Researcher: The target is a bacterial Nudix hydrolase domain-containing protein, with this sequence: MQPNRIRPLAIGVFRHDSRILVFEGCDPVTQQTFYRPPGGGIEFGEYGHQALAREIREEIGAEIDGVCYLGTLENIFTLNGRPGHEIVRVYAASFVAQAFYERPEFDGREDDGSRFRCLWQPLAAFVTGQARLVPEELLALLGQGAGHVA

The starting minibinder is: MSFSPEDVERKFQEIIEELEESGDEDAVIRFILRLFRIKRRFPSEALDDLLEKARQAFKKFQGKMSLEERIKELKQIAKDVVKEVRRALRRRR

The two are predicted to dock like this:
Amino acid sequence: MQPNRIRPLAIGVFRHDSRILVFEGCDPVTQQTFYRPPGGGIEFGEYGHQALAREIREEIGAEIDGVCYLGTLENIFTLNGRPGHEIVRVYAASFVAQAFYERPEFDGREDDGSRFRCLWQPLAAFVTGQARLVPEELLALLGQGAGHVA
Amino acid sequence: MSFSPEDVERKFQEIIEELEESGDEDAVIRFILRLFRIKRRFPSEALDDLLEKARQAFKKFQGKMSLEERIKELKQIAKDVVKEVRRALRRRR
Repeated sequence: MQPNRIRPLAIGVFRHDSRILVFEGCDPVTQQTFYRPPGGGIEFGEYGHQALAREIREEIGAEIDGVCYLGTLENIFTLNGRPGHEIVRVYAASFVAQAFYERPEFDGREDDGSRFRCLWQPLAAFVTGQARLVPEELLALLGQGAGHVA
Repeated sequence: MSFSPEDVERKFQEIIEELEESGDEDAVIRFILRLFRIKRRFPSEALDDLLEKARQAFKKFQGKMSLEERIKELKQIAKDVVKEVRRALRRRR
């Protein structure tokens, strides 16, 4: 039996107007819907910004630019009855191709070939608690003004 | 941003002034996002309660509450946040 491990992740915050790009997930045990920015695991020998660029290319087929580090979060959770523990490097980023901003939704793919839908969700839905954004502390990083980013 | 009580107060005052001038709900979103940032730095039950009050105030702004009432409520929440930040900073010394 493989032991549980701490996973290093990189995720990207893509903004368009008052919306951010997320995918929708559902915990089949609790039936809770949640939303997460795109990204994925950091591989050995990668910086987080490199992992982000690679994951977005693999998942969405997009090139990114304007990558800016926002902070690092700890995410300790249960999903599908299993414990999870992630160290999440969070970046602001932009799509090079304008087409991604012109669609309300578009498809992405996981490594296992499964499909997921990326959608531009209003920040209002997350700040009111109408929709659940994960990692839960991500909203705190979105509270940084332009003058707080190096 | 600095997390001194004075800087926290100043940032909230700036956001409230933007709301007063424009009436734009985006200012209320920024208020709530700023409060998430402060709560992450100074976690406490008091800040959890203040965050929930701010969320309820936002929902009221989408309803029938006047702009003047919205501003009054956010000003009170901001005062209480600054008080909690002062308390948290004394505790950390």

Modeller: All structures and binding effects here come from computation rather than measurement.

Researcher: Determine whether mutating the binder from F to M at position 36 and R to K at position 40 retains, exceeds or falls short of the starting design's predicted binding.

Modeller: It falls short, so the start remains our baseline. Both positions lie in the binder's second helix. M36 touches the target's L139 and A140, as F36 does. K40 keeps the salt bridge to target E137 but loses contact with A140 and a hydrogen bond to the T72 backbone. Either mutation could be responsible.

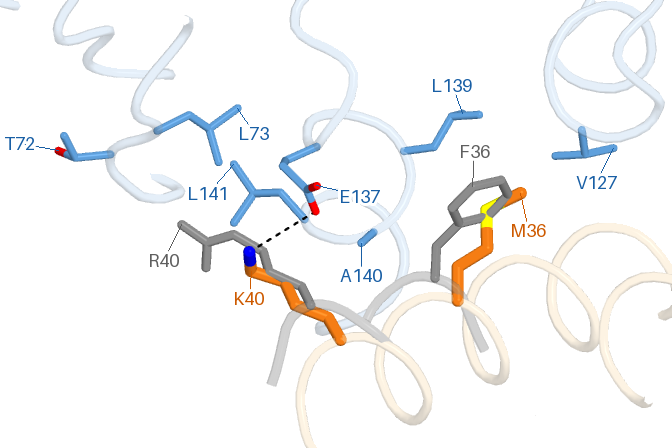
F to M at 36 and R to K at 40 near target T72, E137, L139 and A140, with old side chains gray, new ones orange and target residues blue. Only one of the repeated predictions is pictured each time, with dashes for its possible hydrogen bonds; a bond that most other predictions lack is treated as absent in the text.

Researcher: If we swap I to T at position 32 and L to F at position 33, does the binder hold on differently?

Modeller: Yes, its predicted hold is far weaker, and the baseline stays. I32 rests against target V127, and L33 against V127, L139 and L142. The candidate has no reliable placement, but polar threonine and a bulky ring may each suit this hydrophobic patch poorly.

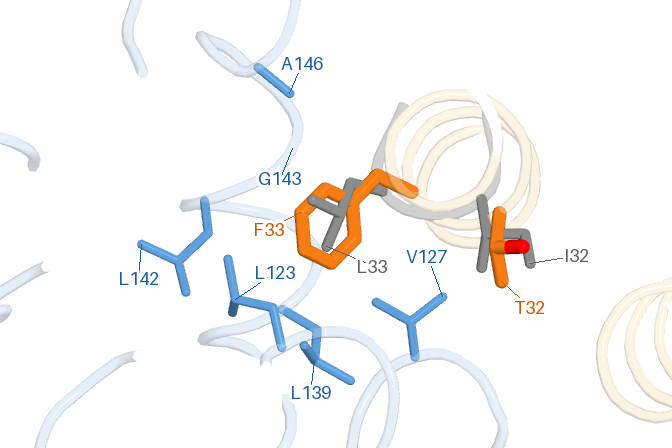
I to T at 32 and L to F at 33 near target V127, L139 and L142.

Researcher: Do R to L at position 40 and R to H at position 55 weaken or strengthen the grip?

Modeller: They greatly weaken the predicted grip, and neither is kept. R55, in the binder's third helix, hydrogen bonds to the target's V127 backbone. Histidine is shorter, and leucine cannot pair with E137, though the candidate's position is too uncertain to say which matters.

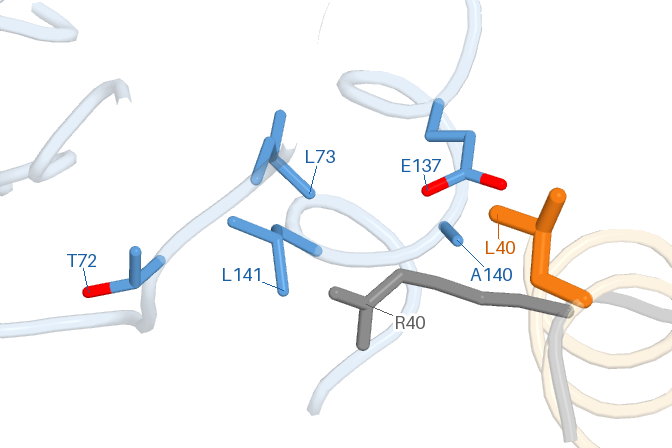
R to L at 40, overlaid on the earlier design's pose, near target T72, E137 and A140.

Researcher: How does a candidate with R to D at position 40 and F to V at position 58 compare with the baseline in affinity?

Modeller: Its predicted affinity is lower, so we drop it. D40 still touches target A140 but loses the bonds to T72 and E137, whose negative charge it now shares. In the third helix, F58 spans target A124 and T128, while the smaller valine reaches only T128. Binder R37 picks up G143, and L33 loses L142.

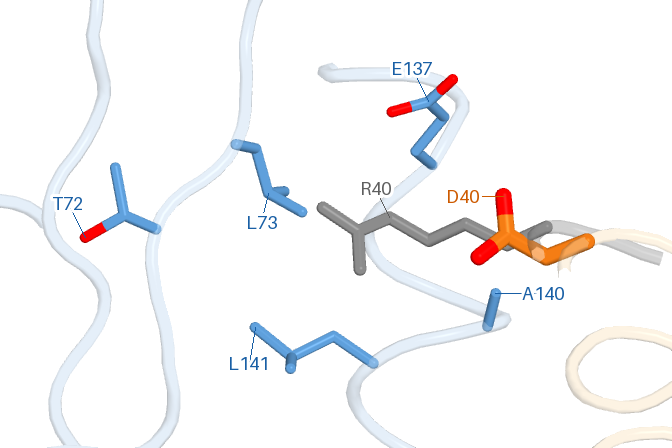
R to D at 40 near target T72, E137 and A140.

Researcher: State how L to I at position 33 and F to A at position 36 alter the interaction.

Modeller: The predicted interaction is greatly diminished, and the baseline stands. No dependable complex emerges. Alanine removes the ring covering target L139 and A140, while isoleucine branches closer to the backbone than leucine, so the pair probably spoils the hydrophobic fit.

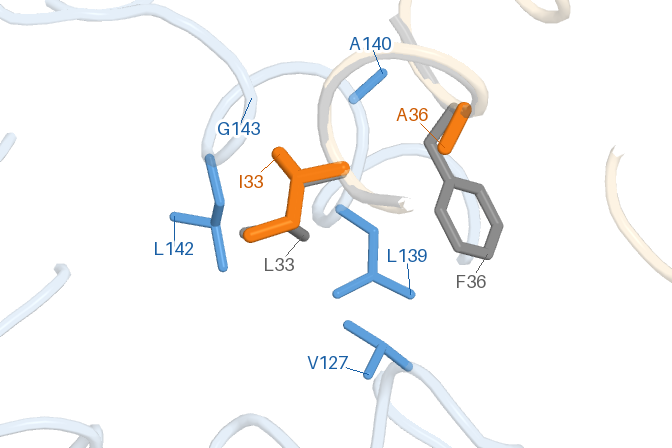
L to I at 33 and F to A at 36, overlaid on the earlier pose, near target V127, L139, A140 and L142.

Researcher: Does M to S at position 1, with R to K at position 40, retain, exceed or fall short of baseline binding?

Modeller: It roughly retains the predicted binding, without replacing the baseline. Neither residue at the binder's first position makes steady target contact. K40 loses the T72 bond but keeps E137 and A140, and binder R37 gains G143. Lysine seems tolerable, which points toward M36 as the first candidate's problem.

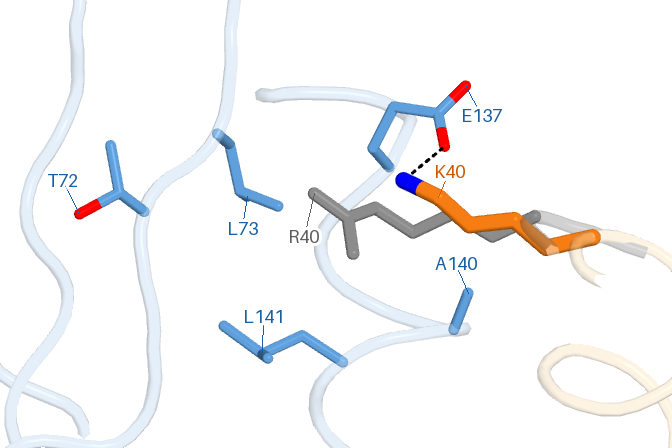
R to K at 40 near target T72, E137 and A140.

Researcher: With F to I at position 36 and R to E at position 55, does the binder hold on differently?

Modeller: Yes, it is predicted to lose much of its hold, so both are discarded. The binding geometry is unresolved. Isoleucine lacks the broad ring that meets target L139 and A140, and glutamate cannot donate arginine's hydrogen bond to the V127 backbone. Either loss could contribute.

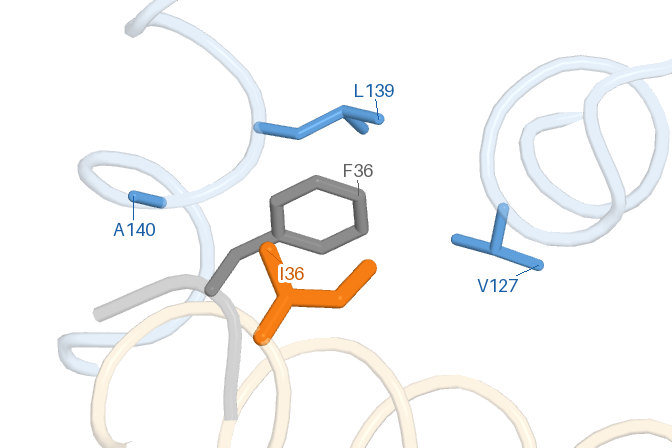
F to I at 36 near target V127, L139 and A140.

Researcher: Could you advise whether D to S at position 26 and R to K at position 55 weaken or strengthen the grip?

Modeller: Neither: the predicted grip is essentially unchanged, and we keep the baseline. In the second helix, D26 hydrogen bonds to target S18, which serine only grazes. K55 brushes V127 and T128 without the backbone bond, while binder F36 gains V127. Both hydrogen bonds therefore look dispensable here.

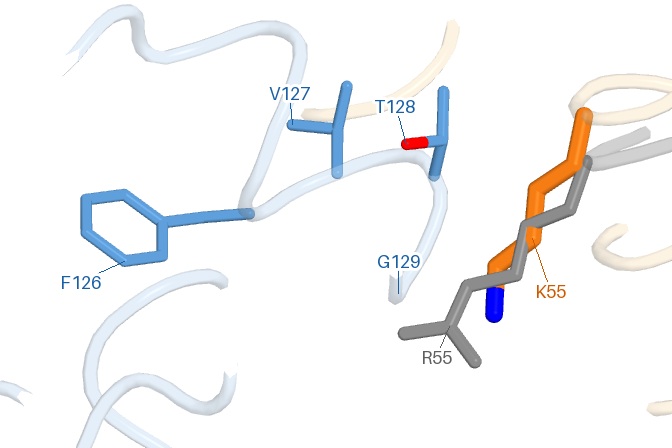
R to K at 55 near target V127 and T128.

Researcher: How does affinity compare after M to K at position 1, L to A at 33, R to K at 37 and R to E at 40?

Modeller: It is predicted to fall far below the baseline, which stays. The candidate finds no convincing placement. Alanine removes most of L33's hydrophobic surface, E40 could repel target E137, and lysine may not reproduce R37's contact with Q144 and hydrogen bond to H148. Their effects cannot be separated.

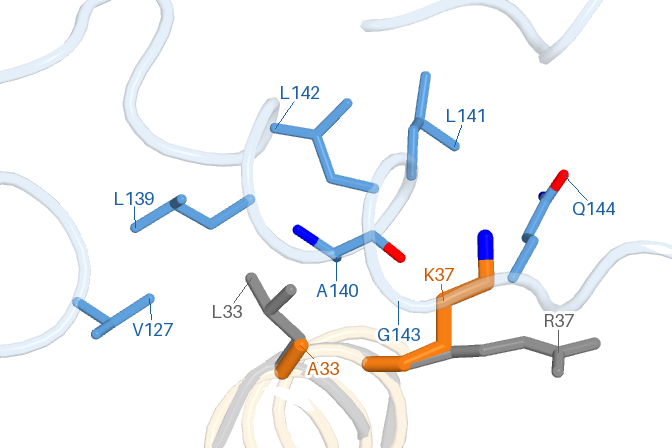
L to A at 33 and R to K at 37, overlaid on the earlier pose, near target V127, L139, L142 and Q144.

Researcher: State how M to S at position 1 and R to Y at position 37 alter the interaction.

Modeller: The predicted interaction is greatly enhanced, and this becomes the baseline. Y37 gives up target H148, keeps Q144 and adds A140 and G143, whose small size plausibly lets a ring lie close to their helix. Binder R34 gains hydrogen bonds to the G143 and Q144 backbones, although L33 loses L142. S1 makes no steady contact and appeared in an earlier neutral candidate, so tyrosine is the likely cause.

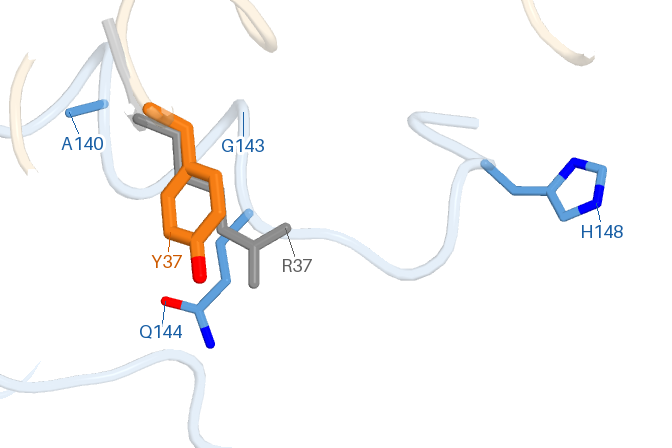
R to Y at 37 near target A140, G143, Q144 and H148.

Researcher: Does a candidate with E to D at position 18, R to K at 30, R to M at 40 and R to H at 55 retain, exceed or fall short of this baseline's binding?

Modeller: It falls far short in the prediction and is set aside. Position 18, in the first helix, has no steady contact either way. Position 30, in the second, trades a glancing touch on target V149 for one on A146. M40 still meets E137 and A140 but loses the salt bridge, and H55 keeps the V127 backbone bond. These contacts do not clearly explain so large a drop.

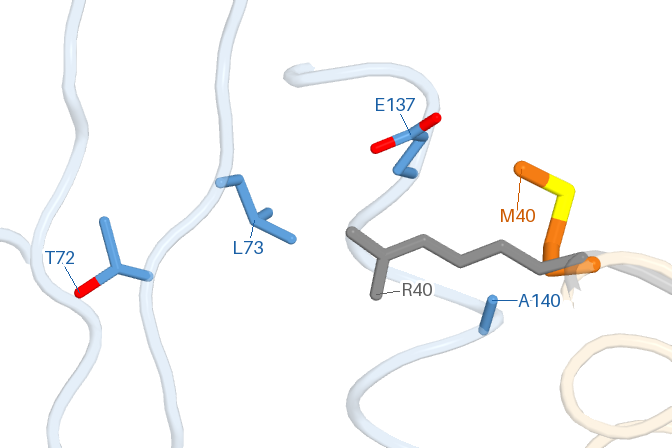
R to M at 40 near target E137 and A140.

Researcher: If we swap F to Y at position 3 and E to Q at position 20, does the hold change?

Modeller: Not really; the predicted hold is as before, and so is the baseline. Neither position, in the binder's opening loop and first helix respectively, steadily engages the target. Binder R34 loses its G143 backbone bond at no evident cost.

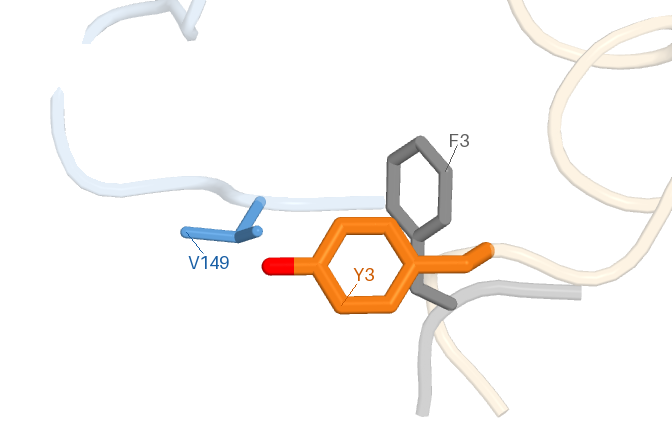
F to Y at 3, with target V149.

Researcher: Do R to K at position 34 and R to S at position 40 weaken or strengthen the grip?

Modeller: The predicted grip is essentially unchanged, so neither is adopted. Lysine, also a positive hydrogen-bond donor, preserves the bonds to the target's G143 and Q144 backbones. S40 loses E137 and only skims A140. That salt bridge appears optional in this setting, so its loss alone is unlikely to explain the M40 candidate.

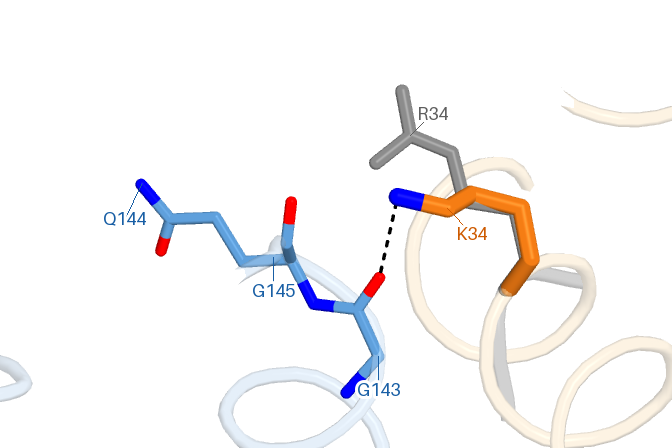
R to K at 34 near target G143, Q144 and G145.

Researcher: How does affinity compare with D to N at position 26, R to H at 30, L to M at 33 and R to K at 40?

Modeller: Predicted affinity falls short of the baseline, which we retain. N26 keeps the bond to target S18, H30 settles against A146, and K40 preserves arginine's contacts. M33 keeps V127 but exchanges L139 for L142, while binder F36 loses A140. A shifted hydrophobic fit is a plausible cause, though nothing isolates it.

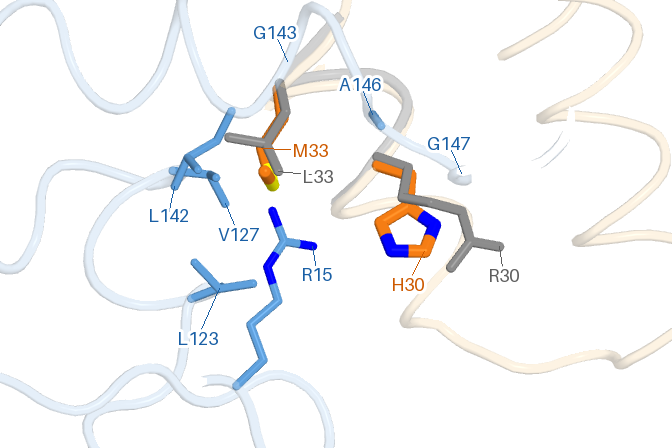
L to M at 33 and R to H at 30 near target V127, L142 and A146.

Researcher: State how F to Y at position 3, K to D at 11, R to E at 30 and R to K at 34 alter the interaction.

Modeller: The predicted interaction is enhanced, and all four carry forward. E30 forms a salt bridge with target R15, which arginine could not, and leans against A146. K34 keeps the G143 and Q144 bonds and adds contact and a backbone bond with A146. In the first helix, position 11 shifts its faint touch from A146 to H148, and I15 gains G147. Y3 has no steady contact. Since Y3 and K34 each appeared in neutral candidates, the new charge pair is an attractive but unproven explanation.

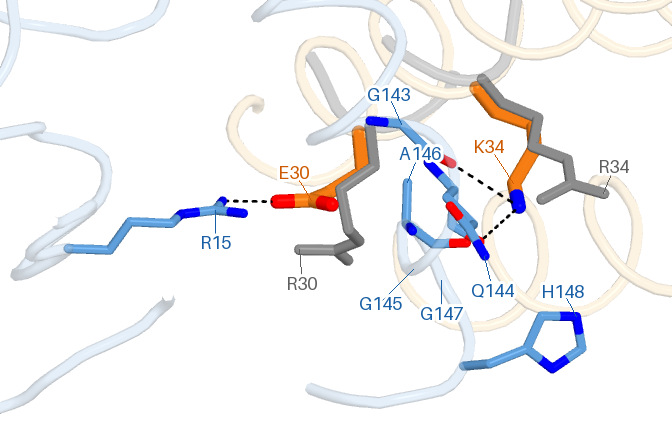
R to K at 34 and R to E at 30 near target R15, G143, Q144 and A146.

Researcher: Which design is best overall?

Modeller: That last candidate, with a confidently modelled interface and far better predicted binding than the start. It carries S1, Y3, D11, E30, K34 and Y37: SSYSPEDVERDFQEIIEELEESGDEDAVIEFILKLFYIKRRFPSEALDDLLEKARQAFKKFQGKMSLEERIKELKQIAKDVVKEVRRALRRRR

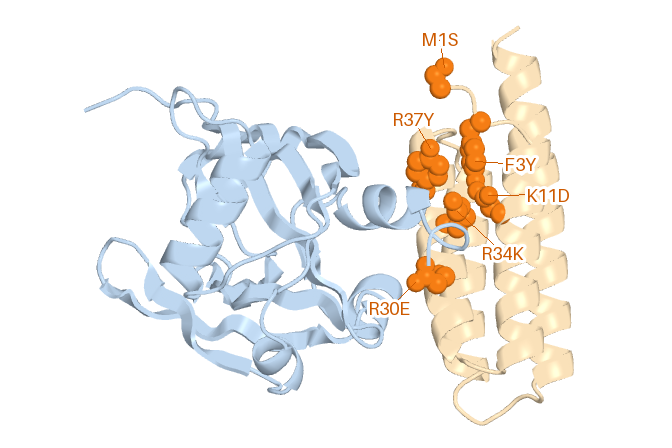
The final complex, with the target pale blue, the binder pale orange and side chains differing from the start as orange spheres.

Researcher: What does this target want from a binder?

Modeller: The predictions favor a hydrophobic helix face, with binder I29, I32, L33 and F36 covering target A124, V127, L139 and A140, and F58 alongside on A124 and T128. Y37 against A140, G143 and Q144 is the best-supported gain. Around that core, they favor lysine or arginine at 34 for the target's backbone and, less certainly, glutamate at 30 for R15. Arginine or lysine suits 40 and 55, although serine appears tolerated at 40 and at 26.

They argue against replacing I32, L33, F36 or F58, against acidic or hydrophobic residues at 40, and against histidine or glutamate at 55. Every such candidate fares worse, but each carries other mutations, so these warnings are inferences.